Mutating a minibinder against TsaB

The target is TsaB from Desulfurobacterium, the dimerization subunit of the tRNA threonylcarbamoyltransferase complex.

Target sequence: MKILGVDTCLPLGSVALIDDKSVLLSRSWNSPKEHISKVFEALNSILGTGKNRFEPIDLIIFTAGPGSFTGIRICLSLAKAFKEILGNEKIGTVSTLEALSFSFLNEKTPVFVIMEGRKNKYYIYCRNRYEVIVKPKDLTIQQVIEEIENIPGNLIVTGNYTSNSEIGNYIHSSNRLIEKTANTSIALNAALYAAKYGFRNSLEPIYIRQPDAKPSNKNMAD

Starting binder sequence: MTRQEAKDLLDELMRKKPSPKESLEGFIRLLYIILNAPGISESRKADIRELIAVTEEELEEVKKQ

Backbone model:
């Protein structure tokens, strides 16, 4: 099953082609102002020339965020255009959080994904290879710490956050948190995640709900 | 426009190995063809217009280089 992954939700964009579990080709770029042209350049490089180049492709997976507003807008607009051109059954999405989790899901230790958001907020997601432990949330640093402390045992921590920061310092001070950095592209991980865990048919940005409780309250249960 | 015609245009756009400017201009032309296709819903037209706008923004950035 040949799956093409596409990600422009972060400044480092990527396209990747897999066949089942095998990585065939991958391209990435650090040109956030040129995402659309770089996607076409990467597709041309990966798929080559000729007619009906997309016919061998069973599925194209786009990331649906979180990420930069412009990056998400580009990614999902491309997904919608490709759906018009190639048909509904070939197009799907996964979240950026799901893609970031994949690099370490072969390990027994759960993966806790952290992405920097706006105004000292963080998108988080936690799972092991079998189940979701913490659904996507948009949290303050204190709320992130509470979520981590509510999960027993060691955790792999990964994602997209500033290492020399308050959240980075918390992670480094803990003896149960194992910080890891993926060396695979988000598009590659999105394709691999979709192959193993599934994908969404929706081409809308992933909505991440704010917590119900107000920040000044005592401990929040959810 | 048929779906096969749209596929053929996308393949043709990519086959020439265009410059960044040429690929964006060609993609905009393709999007206008899709936008004007008979039977396209207003919701789908809105999606295509959004992509045209985003592509034009990138084209302006590429022209500055």
């Amino acid at each position: 099953m040949k799956i093409l992954g596409v990600d422009t939700c972060l400044p480092l964009g990527s396209v990747a082609l897999i066949d089942d579990k095998s990585v065939l080709l991958s391209r990435s770029w650090n040109s956030p102002k040129e995402h659309i042209s770089k996607v076409f350049e990467a597709l041309n490089s990966i798929l080559g020339t000729g007619k009906n180049r997309f016919e061998p492709i069973d599925l194209i997976i786009f990331t649906a965020g979180p990420g930069s507003f412009t990056g998400i807008r580009i990614c999902l607009s491309l997904a919608k255009a490709f759906k018009e051109i190639l048909g509904n059954e070939k197009i799907g999405t996964v979240s950026t959080l799901e893609a970031l989790s994949f690099s370490f899901l072969n390990e027994k230790t759960p993966v806790f994904v952290i992405m920097e958001g706006r105004k000292n907020k963080y998108y988080i997601y936690c799972r092991n290879r079998y189940e979701v432990i913490v659904k996507p949330k948009d949290l303050t640093i204190q709320q992130v710490i509470e979520e981590i402390e509510n999960i027993p045992g060691n955790l792999i921590v990964t994602g997209n956050y500033t290492s020399n920061s308050e959240i980075g310092n918390y992670i480094h001070s803990s003896n149960r948190l194992i910080e890891k950095t993926a060396n695979t592209s988000i598009a590659l991980n999105a394709a691999l995640y979709a192959a193993k865990y599934g994908f969404r048919n929706s081409l809308e940005p992933i909505y991440i709900r704010q917590p119900d409780a107000k920040p000044s309250n005592k401990n929040m249960a959810d | 426009m048929t779906r096969q015609e749209a596929k053929d245009l996308l393949d043709e756009l990519m086959r020439k190995k265009p410059s960044p400017k040429e690929s964006l201009e060609g993609f905009i032309r393709l999007l206008y063809i899709i936008l004007n296709a008979p039977g396209i819903s207003e919701s789908r037209k809105a999606d295509i217009r959004e992509l045209i706008a985003v592509t034009e923004e990138e084209l302006e950035e590429v022209k500055k280089q």

All structures and outcomes here are a model's predictions, plausible but never checked by experiment.

What happens when the binder's Arg44, which forms a salt bridge with the target's Glu84, changes to Met? The mutant ranks level with the parent sequence and is not kept. Met44 lies against Glu84 and the target's Lys80, so nonpolar contact may make up for the lost charge pair.

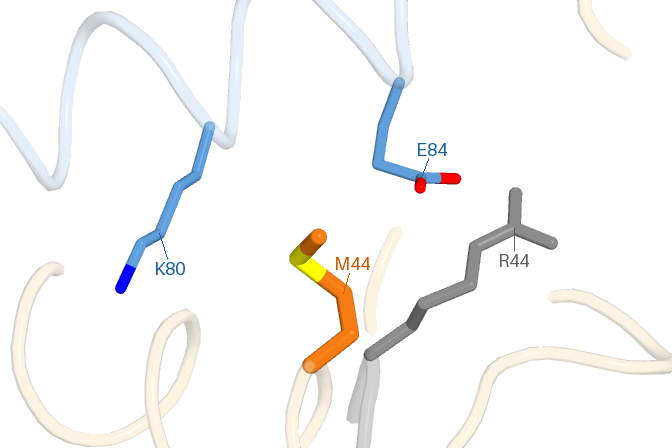
Arg44 to Met beside the target's Lys80 and Glu84, with the old side chain gray, the new one orange and target residues blue. Dashes in these pictures mark polar contacts in a single prediction; the text goes by what most predictions agree on, which may be fewer bonds.

How about Val62 to Ala, where the binder's third helix only grazes the target's Glu34? Predicted affinity holds steady, and Val stays. Ala62 has no lasting contact with the target, but there was probably little to lose.

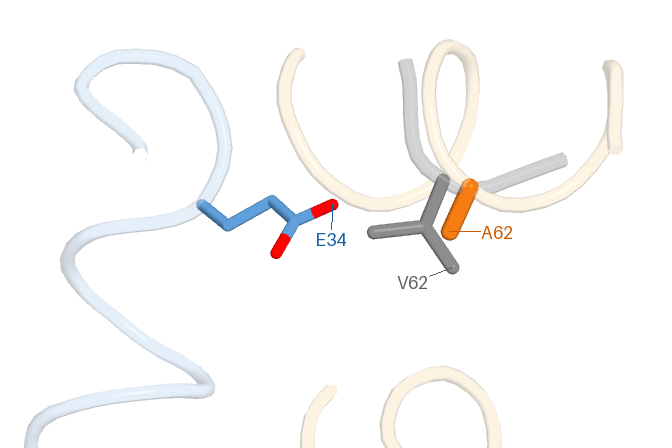
Val62 to Ala near the target's Glu34.

In the same helix, Val54 rests against the target's Arg73 and Ile74. What does Val54 to Leu do? This mutant far outperforms the parent sequence in silico and replaces it. Leu54 touches the same two residues, so new partners don't explain the gain. Leucine may fit the surface better, and it generally suits a helix better than branched valine.

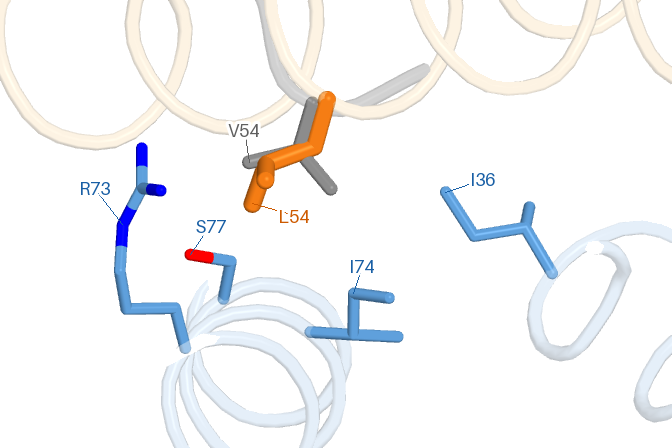
Val54 to Leu among the target's Ile36, Arg73, Ile74 and Ser77.

Asp11, in the binder's first helix, touches the target's Lys51, hydrogen bonds to the Asn52 backbone and makes a salt bridge with Arg53. How does Asp11 to Met fare? Predicted affinity falls sharply, so Asp remains. Met11 leans on the target's Arg53 and Phe54 and keeps a backbone hydrogen bond to Arg53, but its side chain loses the polar links. This spot likely prefers a side chain that can hydrogen bond.

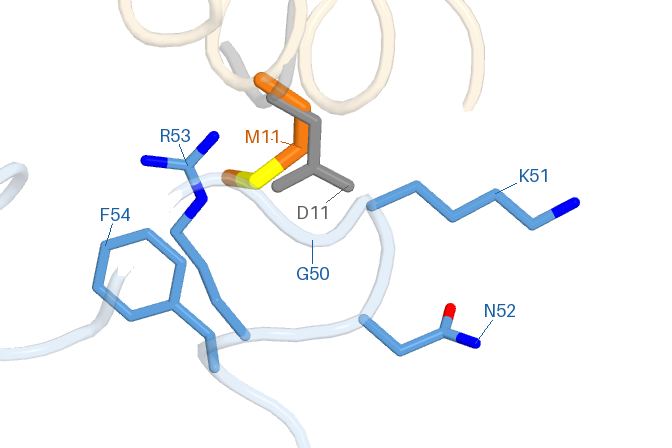
Asp11 to Met beside the target's stretch from Gly50 to Phe54.

What about Lys7 to Phe together with Leu51 to Ala? In the parent sequence, Lys7 contacts the target's Leu86, and Leu51 contacts its Ser77 and Leu78. The double mutant ranks higher, and both mutations carry forward. Phe7 still meets Leu86, while Ala51 just brushes Ser77. The binder's Phe27 and Leu30 now reach the target's Ala81 and Ile85, respectively. The ring may suit its hydrophobic neighbor, or the smaller Ala may let the helices settle closer, but the two effects can't be separated here.

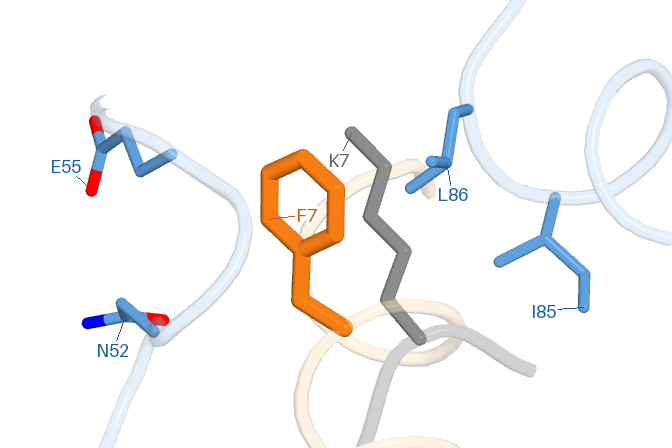
Lys7 to Phe near the target's Asn52, Glu55, Ile85 and Leu86.

What follows from pairing Asp11 to Ser with Leu54 to Pro? Asp11 engages the target's Lys51, Asn52 and Arg53, while Leu54 covers its Arg73 and Ile74. The mutant scores about even with the parent sequence, and neither mutation is adopted. Ser11 hydrogen bonds to Arg53, perhaps standing in for Asp, and Pro54 keeps only its Arg73 contact. Proline usually disturbs helices, and the contacts don't explain why it is tolerated in this pair.

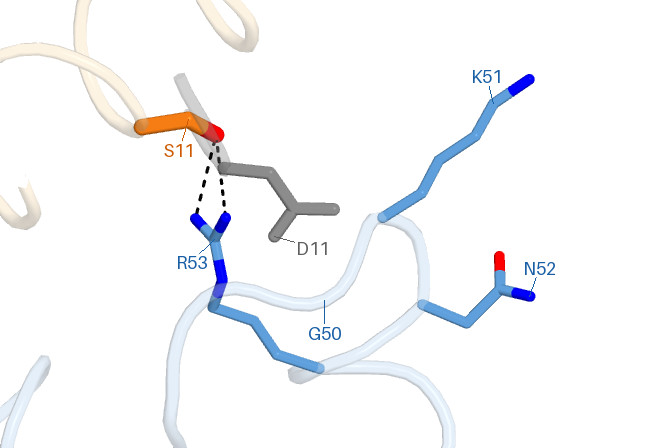
Asp11 to Ser beside the target's Gly50, Lys51, Asn52 and Arg53.

The binder's Gln4 hydrogen bonds to the target's Asn52. Does Gln4 to Glu make a difference? The ranking hardly moves, and Gln is retained. Glu4 finds no regular partner on the target, suggesting that the hydrogen bond contributes little.

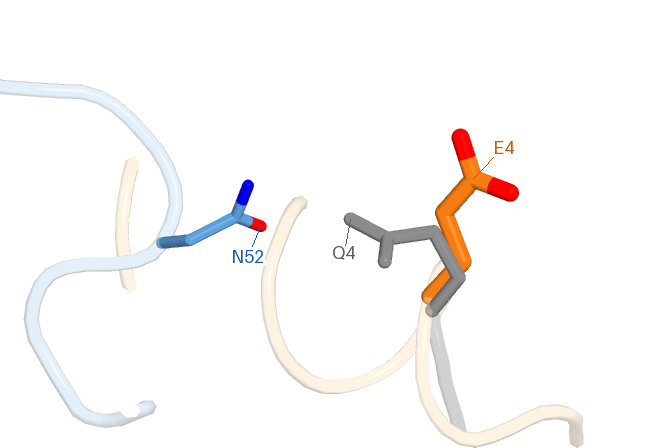
Gln4 to Glu near the target's Asn52.

How does the binder respond to Phe27 to Asn plus Glu50 to Ile? Phe27, in the second helix, nestles among the target's Ile36, Phe40, Leu78 and Ala81, and Glu50 forms a salt bridge with its Arg73. The mutant underperforms badly in silico and is dropped. The model cannot place it reliably, so its contacts are unknown. Trading a ring for a small polar group in a hydrophobic patch is a plausible cause, though the Glu50 mutation could also contribute.

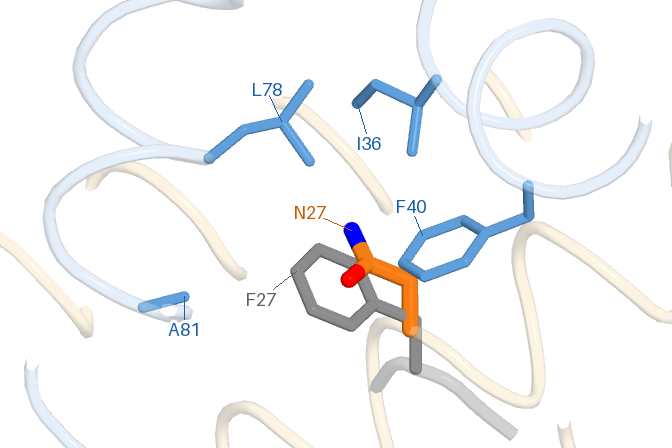
Phe27 to Asn, overlaid on the parent sequence's pose, among the target's Ile36, Phe40, Leu78 and Ala81.

The binder's Leu10 touches the target's Phe54, and Pro20 skims the target's Ser37. What comes of Leu10 to Phe with Pro20 to Lys? Predicted affinity rises, making this the new parent sequence. Phe10 meets the target's Phe40, while Lys20 lies along its Ser37 and forms a salt bridge with its Glu34, despite the target's like-charged Lys38 nearby. The aromatic contact, the charge pair or both could be responsible.

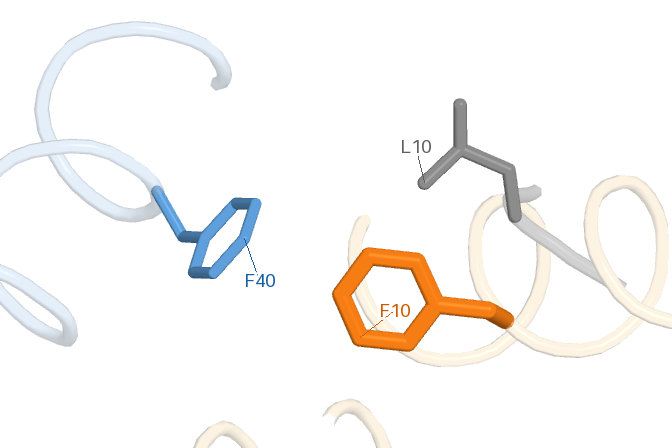
Leu10 to Phe beside the target's Phe40, with the old binder overlaid on the new pose.

What about Ile48 to Met, at a third-helix position in only faint contact with the target's Ala81 and Glu84? The mutant scores above the parent sequence and takes its place. Met48 settles against both residues and the target's Lys80. Its longer, flexible chain probably spans a gap that Ile leaves open.

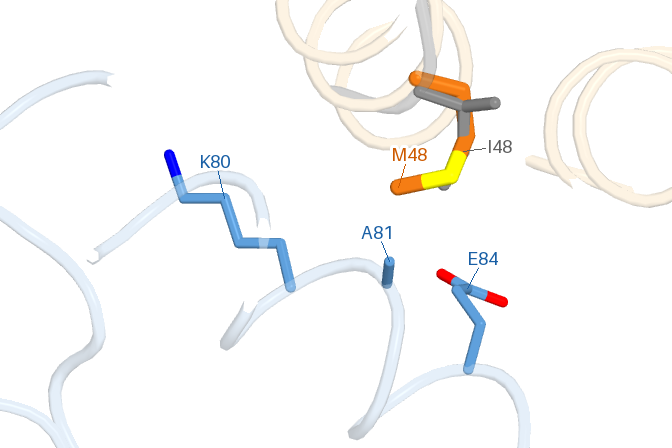
Ile48 to Met beside the target's Lys80, Ala81 and Glu84.

With the binder's Phe10 against the target's Phe40, what does Phe10 to Glu do? It ranks lower, and Phe stays. Glu10 gives up Phe40 and forms a salt bridge with the target's Arg53, while the binder's Asp11 loses its own bridge to that arginine. The mutation seems to trade a hydrophobic contact for a charge pair the binder already had.

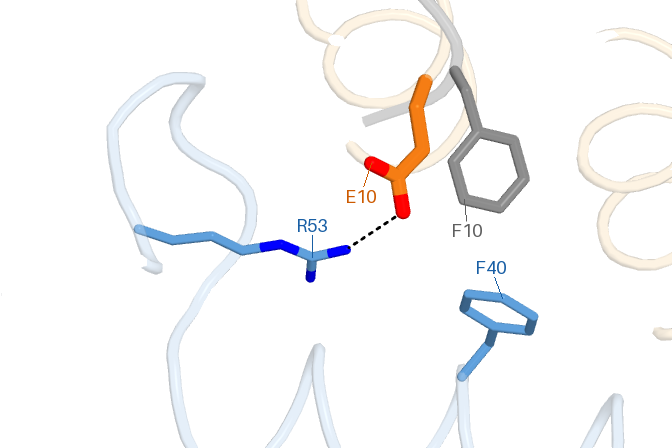
Phe10 to Glu near the target's Phe40 and Arg53.

The binder's Leu31 scarcely reaches the target's Ala81. How does Leu31 to Val turn out? The mutant scores far below the parent sequence and is discarded. Val31 grazes Ala81 just as lightly, so direct contact doesn't explain the drop. Leu31 may instead brace the binder's own helices, an idea that fits the nearby Phe27 losing touch with the target's Ile36.

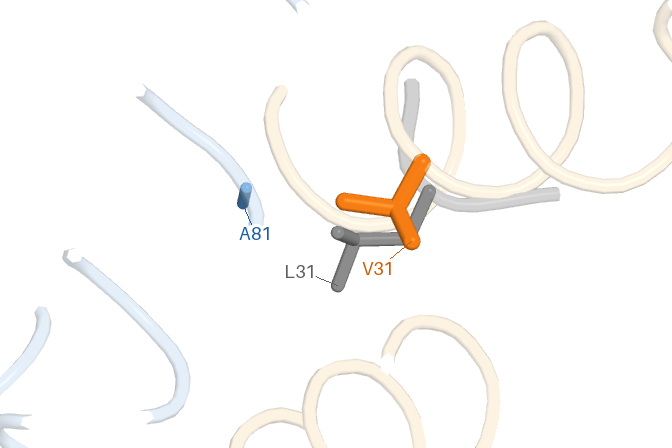
Leu31 to Val near the target's Ala81.

Phe7 now sits against the target's Phe54 and Ile85. What if Phe7 to Lys restores the starting residue? Predicted affinity falls, so Phe is kept. Lys7 hydrogen bonds to the target's Asn52 but leaves both hydrophobic contacts behind. Tested alone, this reversal suggests that the ring is useful in its own right.

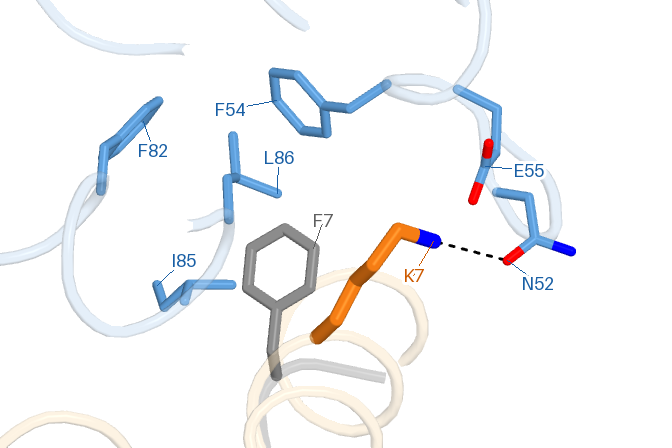
Phe7 to Lys among the target's Asn52, Phe54, Glu55, Phe82, Ile85 and Leu86.

And Asp11 to Asn, where Asp currently pairs with the target's Arg53 and touches its Phe54? The two designs rank alike, leaving the parent sequence unchanged. Asn11 hydrogen bonds to Arg53 and contacts the target's Lys51. Alongside the Ser and Met mutants, this implies that a small polar side chain matters more here than a negative charge.

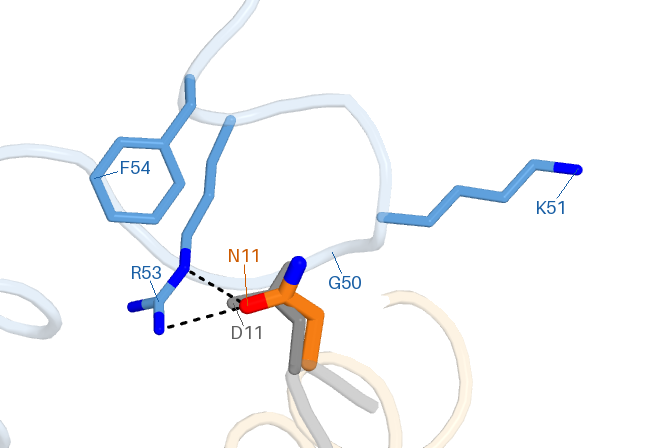
Asp11 to Asn beside the target's Gly50, Lys51, Arg53 and Phe54.

The binder's Arg3 and Glu50 form salt bridges with the target's Glu84 and Arg73, respectively. What is the effect of Arg3 to Lys with Glu50 to Arg? Predicted affinity is essentially unchanged, and neither is carried forward. Lys3 preserves the Glu84 bridge and adds a hydrogen bond to that residue's backbone. Arg50 loses its bridge and sits near the target's positive Lys80. Unless the mutations offset each other, Glu50 looks dispensable, which points toward Phe27 as the reason for the earlier double mutant's drop.

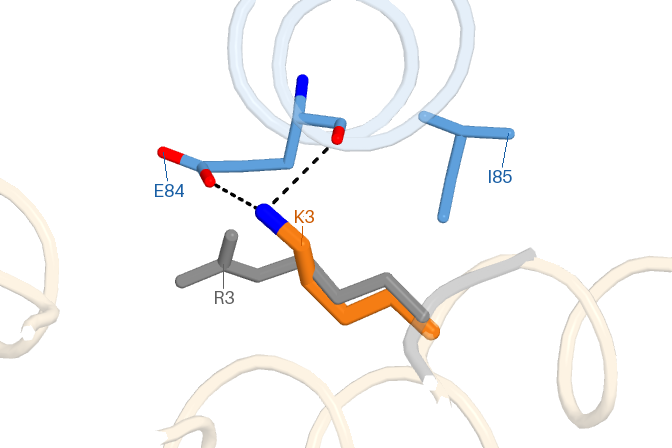
Arg3 to Lys beside the target's Glu84 and Ile85.

The best design overall carries Lys7 to Phe, Leu10 to Phe, Pro20 to Lys, Ile48 to Met, Leu51 to Ala and Val54 to Leu. It ranks far higher than the starting binder, and the model is confident in its interface.

Final binder sequence: MTRQEAFDLFDELMRKKPSKKESLEGFIRLLYIILNAPGISESRKADMREAIALTEEELEEVKKQ

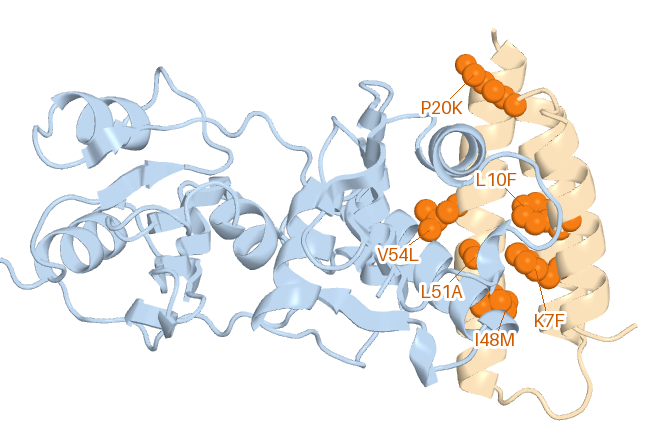
The whole final complex, with the target pale blue, the binder pale orange and side chains that differ from the start as orange spheres.

For this target, the predictions favor broad hydrophobic coverage. That means aromatic rings at binder positions 7, 10 and probably 27, facing the target's Ile36, Phe40, Phe54, Leu78 and Ile85. They also favor Met48 reaching the target's Ala81, Leu54 rather than Val beside its Arg73 and Ile74, and Leu31 as a likely internal support.

Around that patch, the model prefers a small polar residue at binder position 11 to engage the target's Arg53. Lys20 pairs with the target's Glu34, and the binder's Glu58 hydrogen bonds along the target's His35 to Ser37, though neither is tested alone. Binder positions 4, 44 and 62 look forgiving. The predictions argue against Lys at 7, Glu at 10, Met at 11 and Val at 31, and more generally against giving up hydrophobic contact for another polar bond.